Engineer: The starting design is a nanobody against an ABM domain-containing protein from Gammaproteobacteria.

Target: MSNQVFNTVKVQAAPGCSDELGKQLQKIVDTLRELPGCDSYMVDRCPEDDTRWTVSAHWQSEAAMQAHFNCPEVQGFIGLIDSRLANAVDFNSFPIV

Nanobody: QVQLVETGGGLVQPGGSLRLSCAASGFTFGFSAMGWARQVPGKGLEWVSYIFLGIPLDYQSSVKGRFTISRDNAKSTVYLQMNSLKPEDTAVYYCARGRGRFTVDLDPDEFDYWGQGTQVTVSS

Modelled complex:
Amino acid sequence: MSNQVFNTVKVQAAPGCSDELGKQLQKIVDTLRELPGCDSYMVDRCPEDDTRWTVSAHWQSEAAMQAHFNCPEVQGFIGLIDSRLANAVDFNSFPIV
Amino acid sequence: QVQLVETGGGLVQPGGSLRLSCAASGFTFGFSAMGWARQVPGKGLEWVSYIFLGIPLDYQSSVKGRFTISRDNAKSTVYLQMNSLKPEDTAVYYCARGRGRFTVDLDPDEFDYWGQGTQVTVSS
């Protein structure tokens, strides 16, 4: 609880694409959740703006979190822009290494 | 304090190769977008290549197929492998850090820290 290691991915849906974006985010997260050291990986729709999504993950260690950034499955988030489902993807982490 | 230090520049003949390195410190390297830009004599600054999460995202059309961007998160280092060098590749090459944001249109203003640069000269 007190030692938080986490990352977020904030995603802005393209016009008319938010429902489909959410489905694709869940598919990506279902795969990533199985990676070593992952405590949780969740997809949440912003209650104030239903075109915005936040993906959150918590990790047992910094090493586990950093290792997952090298997995090909993380490329799925970038692919949302190529497929025109998202206009922006913004990655953050804590702690900042 | 954020630091970006480029190395590996020098004088090379046309058709030659160089590998630039950018040692980074003072921030979360593995999550940051990283890029290379160059200042060609008599021209403004132009971006060359951009990498995010180990994935090369784009290359300037004039270097595509000749240059390869890569990163080594364990060493906090970004590389630019430059092959088949041409005189028009002569420039000061800068390493830059991005904010971890990826959009449809890459904008050089998305980079907030720049290195001091390393000179690459391609000449007979």

How does it sit?

Analyst: Every structure and effect here is predicted, with no binding measurements involved. Numbering is sequential along each chain, not an antibody scheme. In CDR3, binder G100 and F102 pair backbones with target strand residues F91 and V89, while binder R101 forms a salt bridge with target D90. Binder F31 in CDR1 and F52 and L53 in CDR2 cover a hydrophobic patch comprising target F69, I78 and F91.

Engineer: With F to H at position 52 and L to I at position 53, does the binder hold on differently?

Analyst: Yes, its predicted hold is far weaker, and no reliable pose emerges. Both original side chains touch target F91, so added polarity or altered branching may spoil that fit. The start remains the working design.

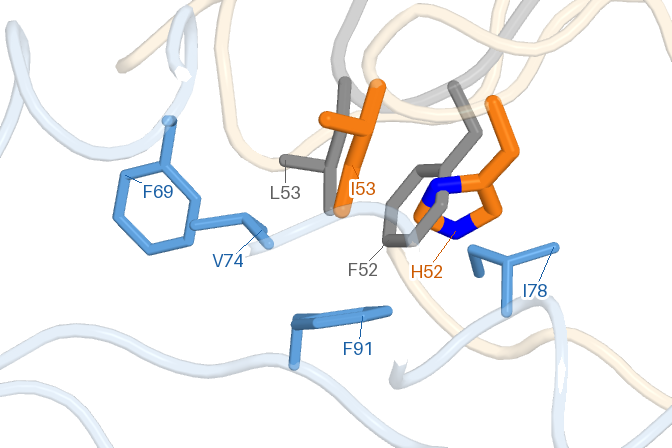
Changes to H52 and I53 near target F69, I78 and F91, with old side chains gray, new ones orange and target residues blue. Dashes in these pictures mark polar contacts in a single prediction; the text goes by what most predictions agree on, which may be fewer bonds.

Engineer: Say what F to Q at position 27 does to the interaction.

Analyst: Nothing notable is predicted, so F27 stays. Glutamine rests against target V97, which phenylalanine only grazes, but neither this nor new contacts elsewhere brings a clear benefit.

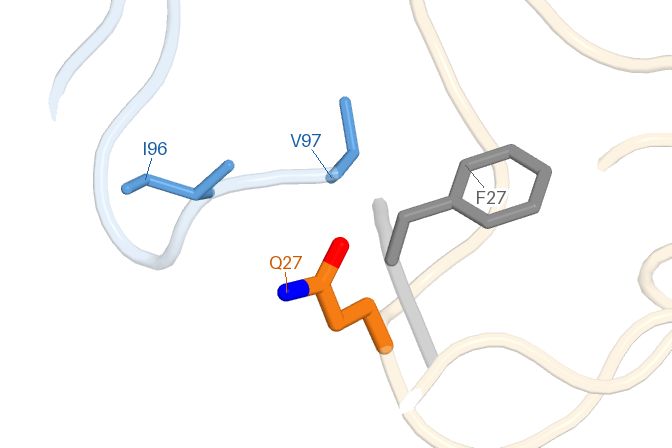
F to Q at position 27, beside target I96 and V97.

Engineer: Can a mutant with F to L at position 31, R to Y at position 101 and F to L at position 102 out-bind the working design?

Analyst: No, it is predicted to fall short and is dropped. Tyrosine cannot keep the salt bridge to target D90, but with the pose uncertain, no single change can be blamed.

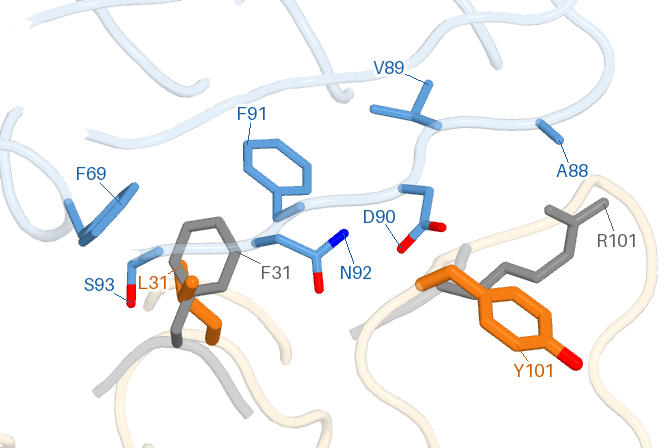
Changes to L31 and Y101, near target F69, D90 and F91.

Engineer: How does F to M at position 27 alter recognition?

Analyst: Predicted recognition is about the same, and F27 stays again. Methionine also just brushes target V97, suggesting a tolerant position at the rim.

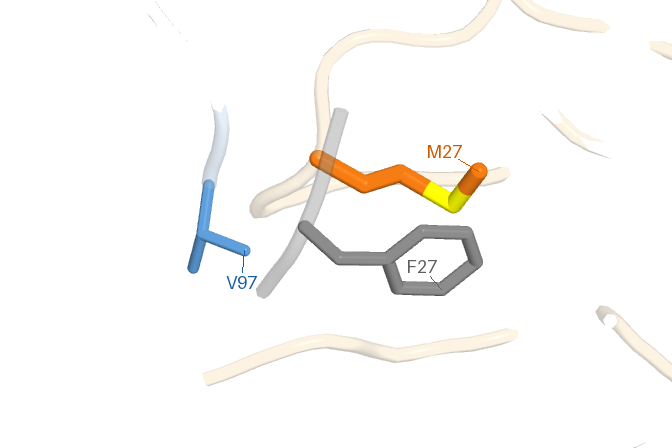
F to M at position 27, beside target V97.

Engineer: With G to L at position 30 and F to I at position 102, is binding tighter or looser?

Analyst: Tighter, by prediction, and this becomes the working design. Glycine has no lasting contact, whereas leucine reaches target M65, Q66 and F69. Binder I102 keeps the backbone bond to target V89 but loses the ring's packing on I78 and I81. The added CDR1 packing plausibly helps, though the changes are not separated.

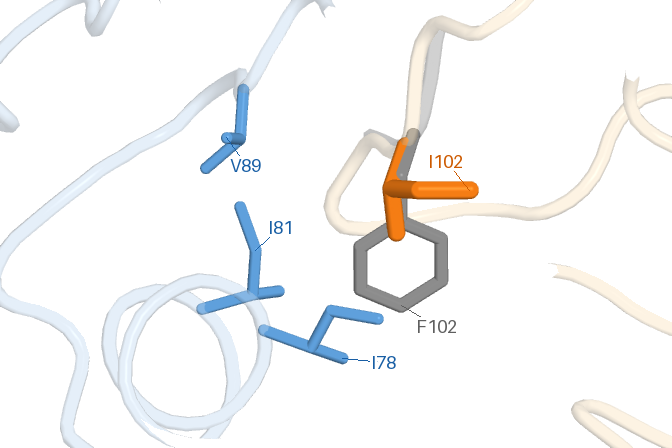
F to I at position 102, near target I78, I81 and V89.

Engineer: Would F to N at position 31 make a stronger or weaker binder?

Analyst: Weaker, as modelled, so it is set aside. Asparagine still touches target F69 and hydrogen-bonds to S93, but gives up packing on N7, M65, F91 and N92. The polar bond apparently cannot repay that loss.

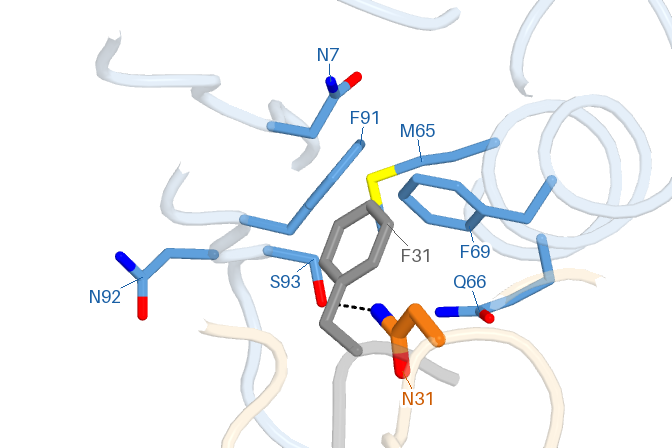
F to N at position 31, near target F69, F91 and S93.

Engineer: Does the hold shift with L to I at position 30, F to L at position 52 and I to F at position 102?

Analyst: Yes, the predicted hold drops sharply, and none is kept. There is no trustworthy pose to explain it, although the mutant removes the ring that lies against target I78 and F91.

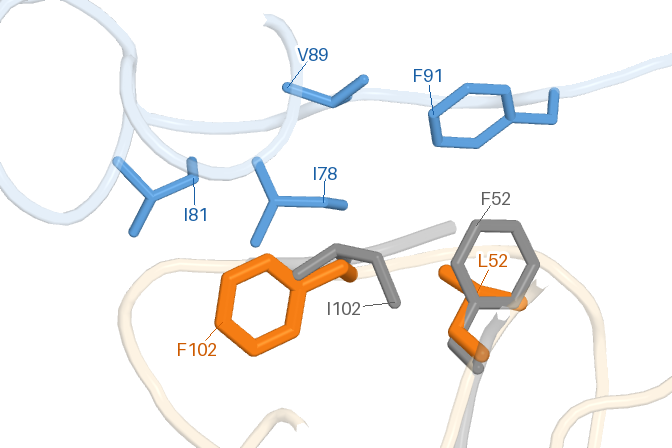
Changes to L52 and F102, near target I78, I81, V89 and F91.

Engineer: What does L to H at position 30 do to the interaction?

Analyst: It loosens the predicted interaction, so L30 stays. Histidine keeps target Q66 and reaches V97, but leaves M65 and F69. Those nonpolar side chains probably suit leucine better than a polar ring.

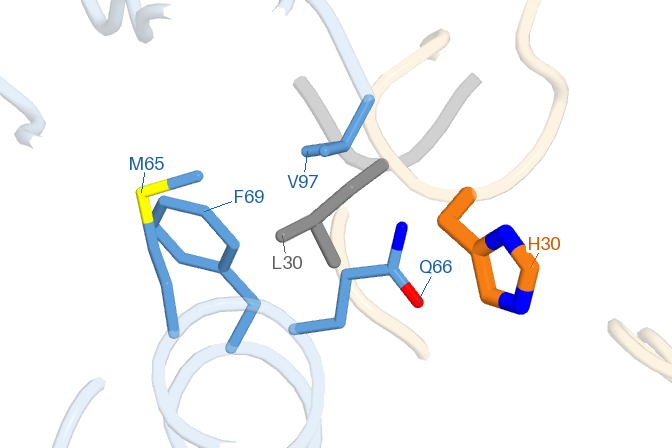
L to H at position 30, near target M65, Q66, F69 and V97.

Engineer: Can L to M at position 30, G to R at position 100 and V to H at position 104 together beat the working design?

Analyst: No, predicted binding falls far short, and the mutant is discarded. Binder G100 and V104 make backbone bonds to target F91 and N87. Bulkier residues might disturb that pairing, but no dependable pose confirms it.

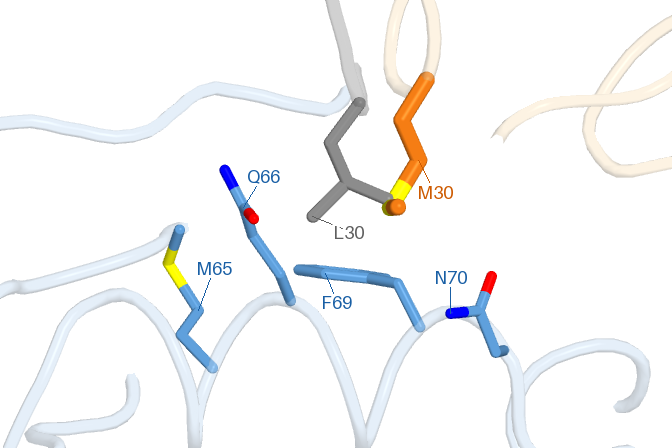
L to M at position 30, near target M65, Q66 and F69.

Engineer: How does F to L at position 31, alone, affect recognition?

Analyst: Predicted recognition improves, and the working design takes it. Leucine keeps target F69, F91 and N92, gives up N7, M65 and S93, and adds packing and a backbone bond with V97. Binder T28 and L30 also settle against that terminal residue. A smaller hydrophobe may let CDR1 meet the target's tail, a benefit unseen in the earlier combination.

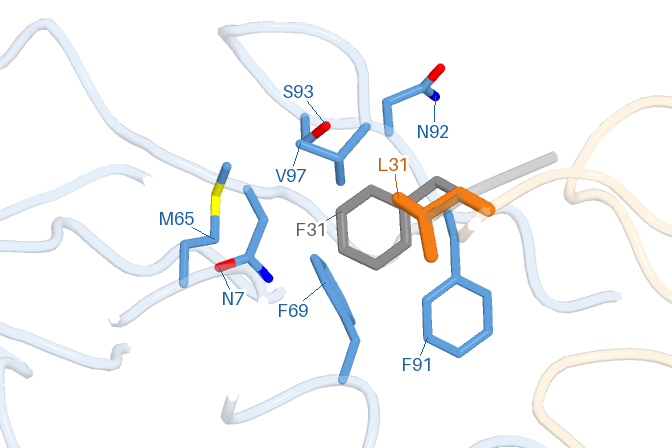
F to L at position 31, near target F69, F91 and V97.

Engineer: Does a mutant with I to Y at position 102 and V to S at position 104 bind more tightly or more loosely?

Analyst: Far more loosely, by prediction, so neither is kept. Backbone bonds to target V89 and N87 survive, and tyrosine adds contact with I78, while serine loses packing on N87. These contacts hardly explain so large a drop.

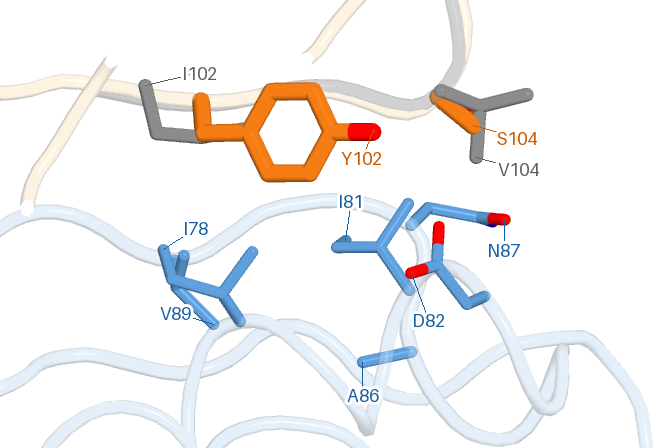
Changes to Y102 and S104, near target I78, I81, N87 and V89.

Engineer: Would you call the binder stronger or weaker with L to E at position 31?

Analyst: Much weaker, as computed, so L31 stays. Glutamate hydrogen-bonds to target S93 but abandons F69, F91 and V97. As with asparagine, polarity seems a poor substitute for hydrophobic cover, and burying a charge may cost more still.

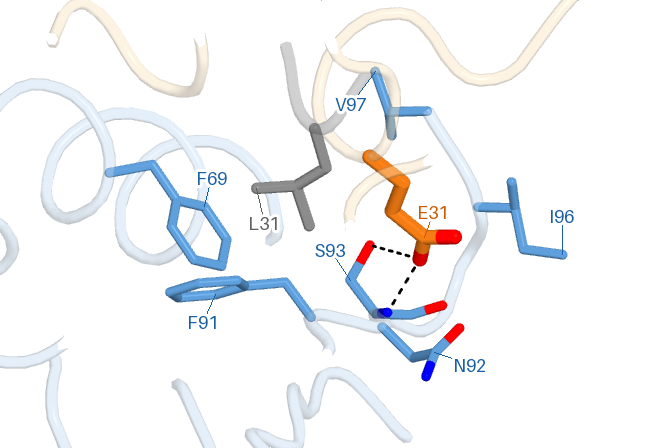
L to E at position 31, near target F69, F91, S93 and V97.

Engineer: If we swap V to P at position 104, is the hold any different?

Analyst: Yes, it is predicted to hold better, and proline joins the working design. Lacking an amide hydrogen, it forfeits the backbone bond to target N87, yet nestles against both N87 and I81. That packing, perhaps with a stiffer CDR3, appears to outweigh the loss.

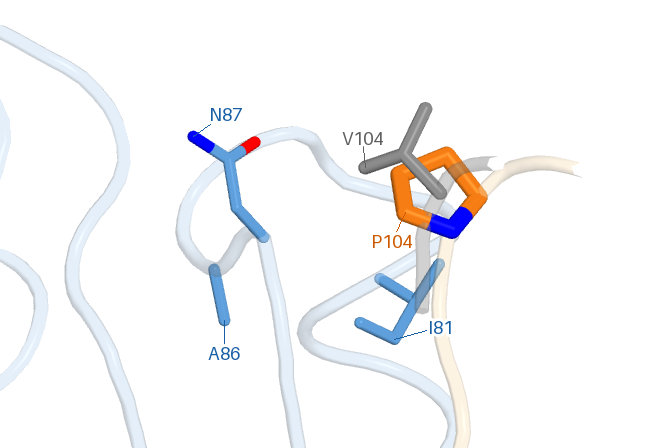
V to P at position 104, near target I81 and N87.

Engineer: Say what G to N at position 54, R to T at position 99 and D to S at position 109 do together.

Analyst: They tighten the predicted interaction, and all carry forward. In CDR2, N54 hydrogen-bonds to target N70, where glycine offers no stable contact. Binder T99 loses arginine's salt bridge to target D90, and position 109 has no steady contact either way. The new bond may explain the gain, but nothing isolates it.

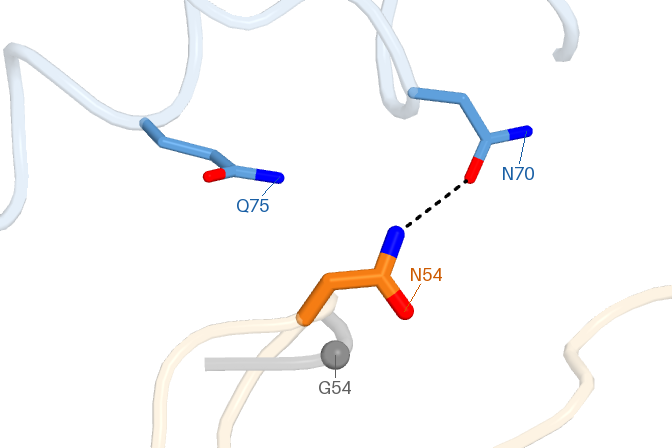
G to N at position 54, near target N70 and Q75.

Engineer: Can F to L at position 52, by itself, out-bind the working design?

Analyst: No, it is expected to fall far short, so F52 stays. Leucine keeps target F91 but loses I78, and binder L31 loses its backbone bond to target V97. The larger ring seems needed to span helix and strand.

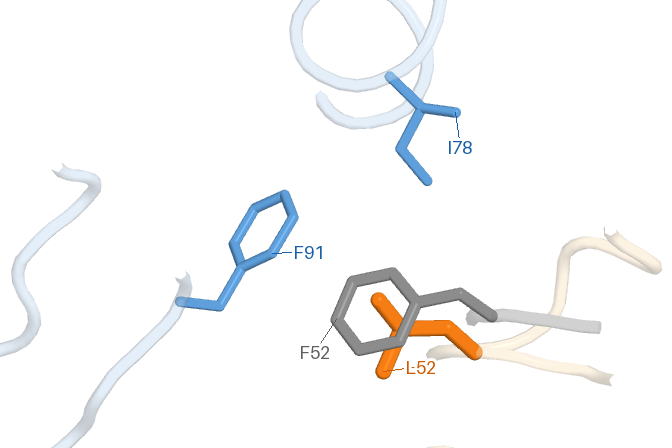
F to L at position 52, near target I78 and F91.

Engineer: How does G to H at position 100 alter recognition?

Analyst: Predicted recognition worsens greatly, so G100 stays. Histidine retains the backbone bond to target F91 and adds packing there, plus hydrogen bonds to F91 and D90. The contacts do not explain the loss; perhaps the loop needs glycine's conformational freedom.

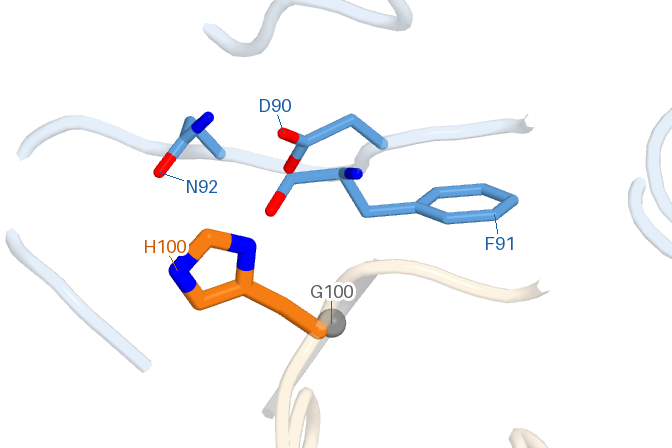
G to H at position 100, near target D90, F91 and N92.

Engineer: Which design is best overall?

Analyst: The one carrying L30, L31, N54, T99, I102, P104 and S109. Its predicted binding is far better than the start's, with a confidently modelled interface.

Its sequence: QVQLVETGGGLVQPGGSLRLSCAASGFTFLLSAMGWARQVPGKGLEWVSYIFLNIPLDYQSSVKGRFTISRDNAKSTVYLQMNSLKPEDTAVYYCARGTGRITPDLDPSEFDYWGQGTQVTVSS

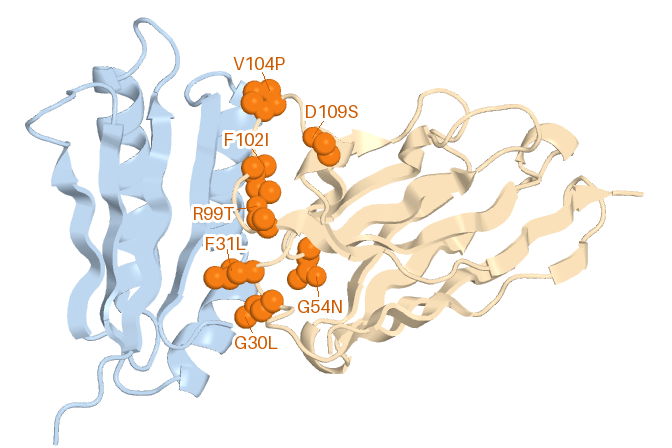
The final complex, with the target pale blue, the binder pale orange and side chains that differ from the start as orange spheres.

Engineer: What does this target want from a binder?

Analyst: The predictions favor hydrophobic cover beside backbone pairing. In CDR1, that means leucines at positions 30 and 31 against target F69 and V97. In CDR2, it means phenylalanine at 52 spanning target I78 and F91, and possibly asparagine at 54 bonding to target N70. In CDR3, they favor glycine at 100 and accept isoleucine at 102 for pairing with the target strand, with proline at 104 against target I81 and N87. They argue against polar residues at binder positions 30 and 31, a smaller side chain at 52 and bulk at 100, even where new hydrogen bonds appear.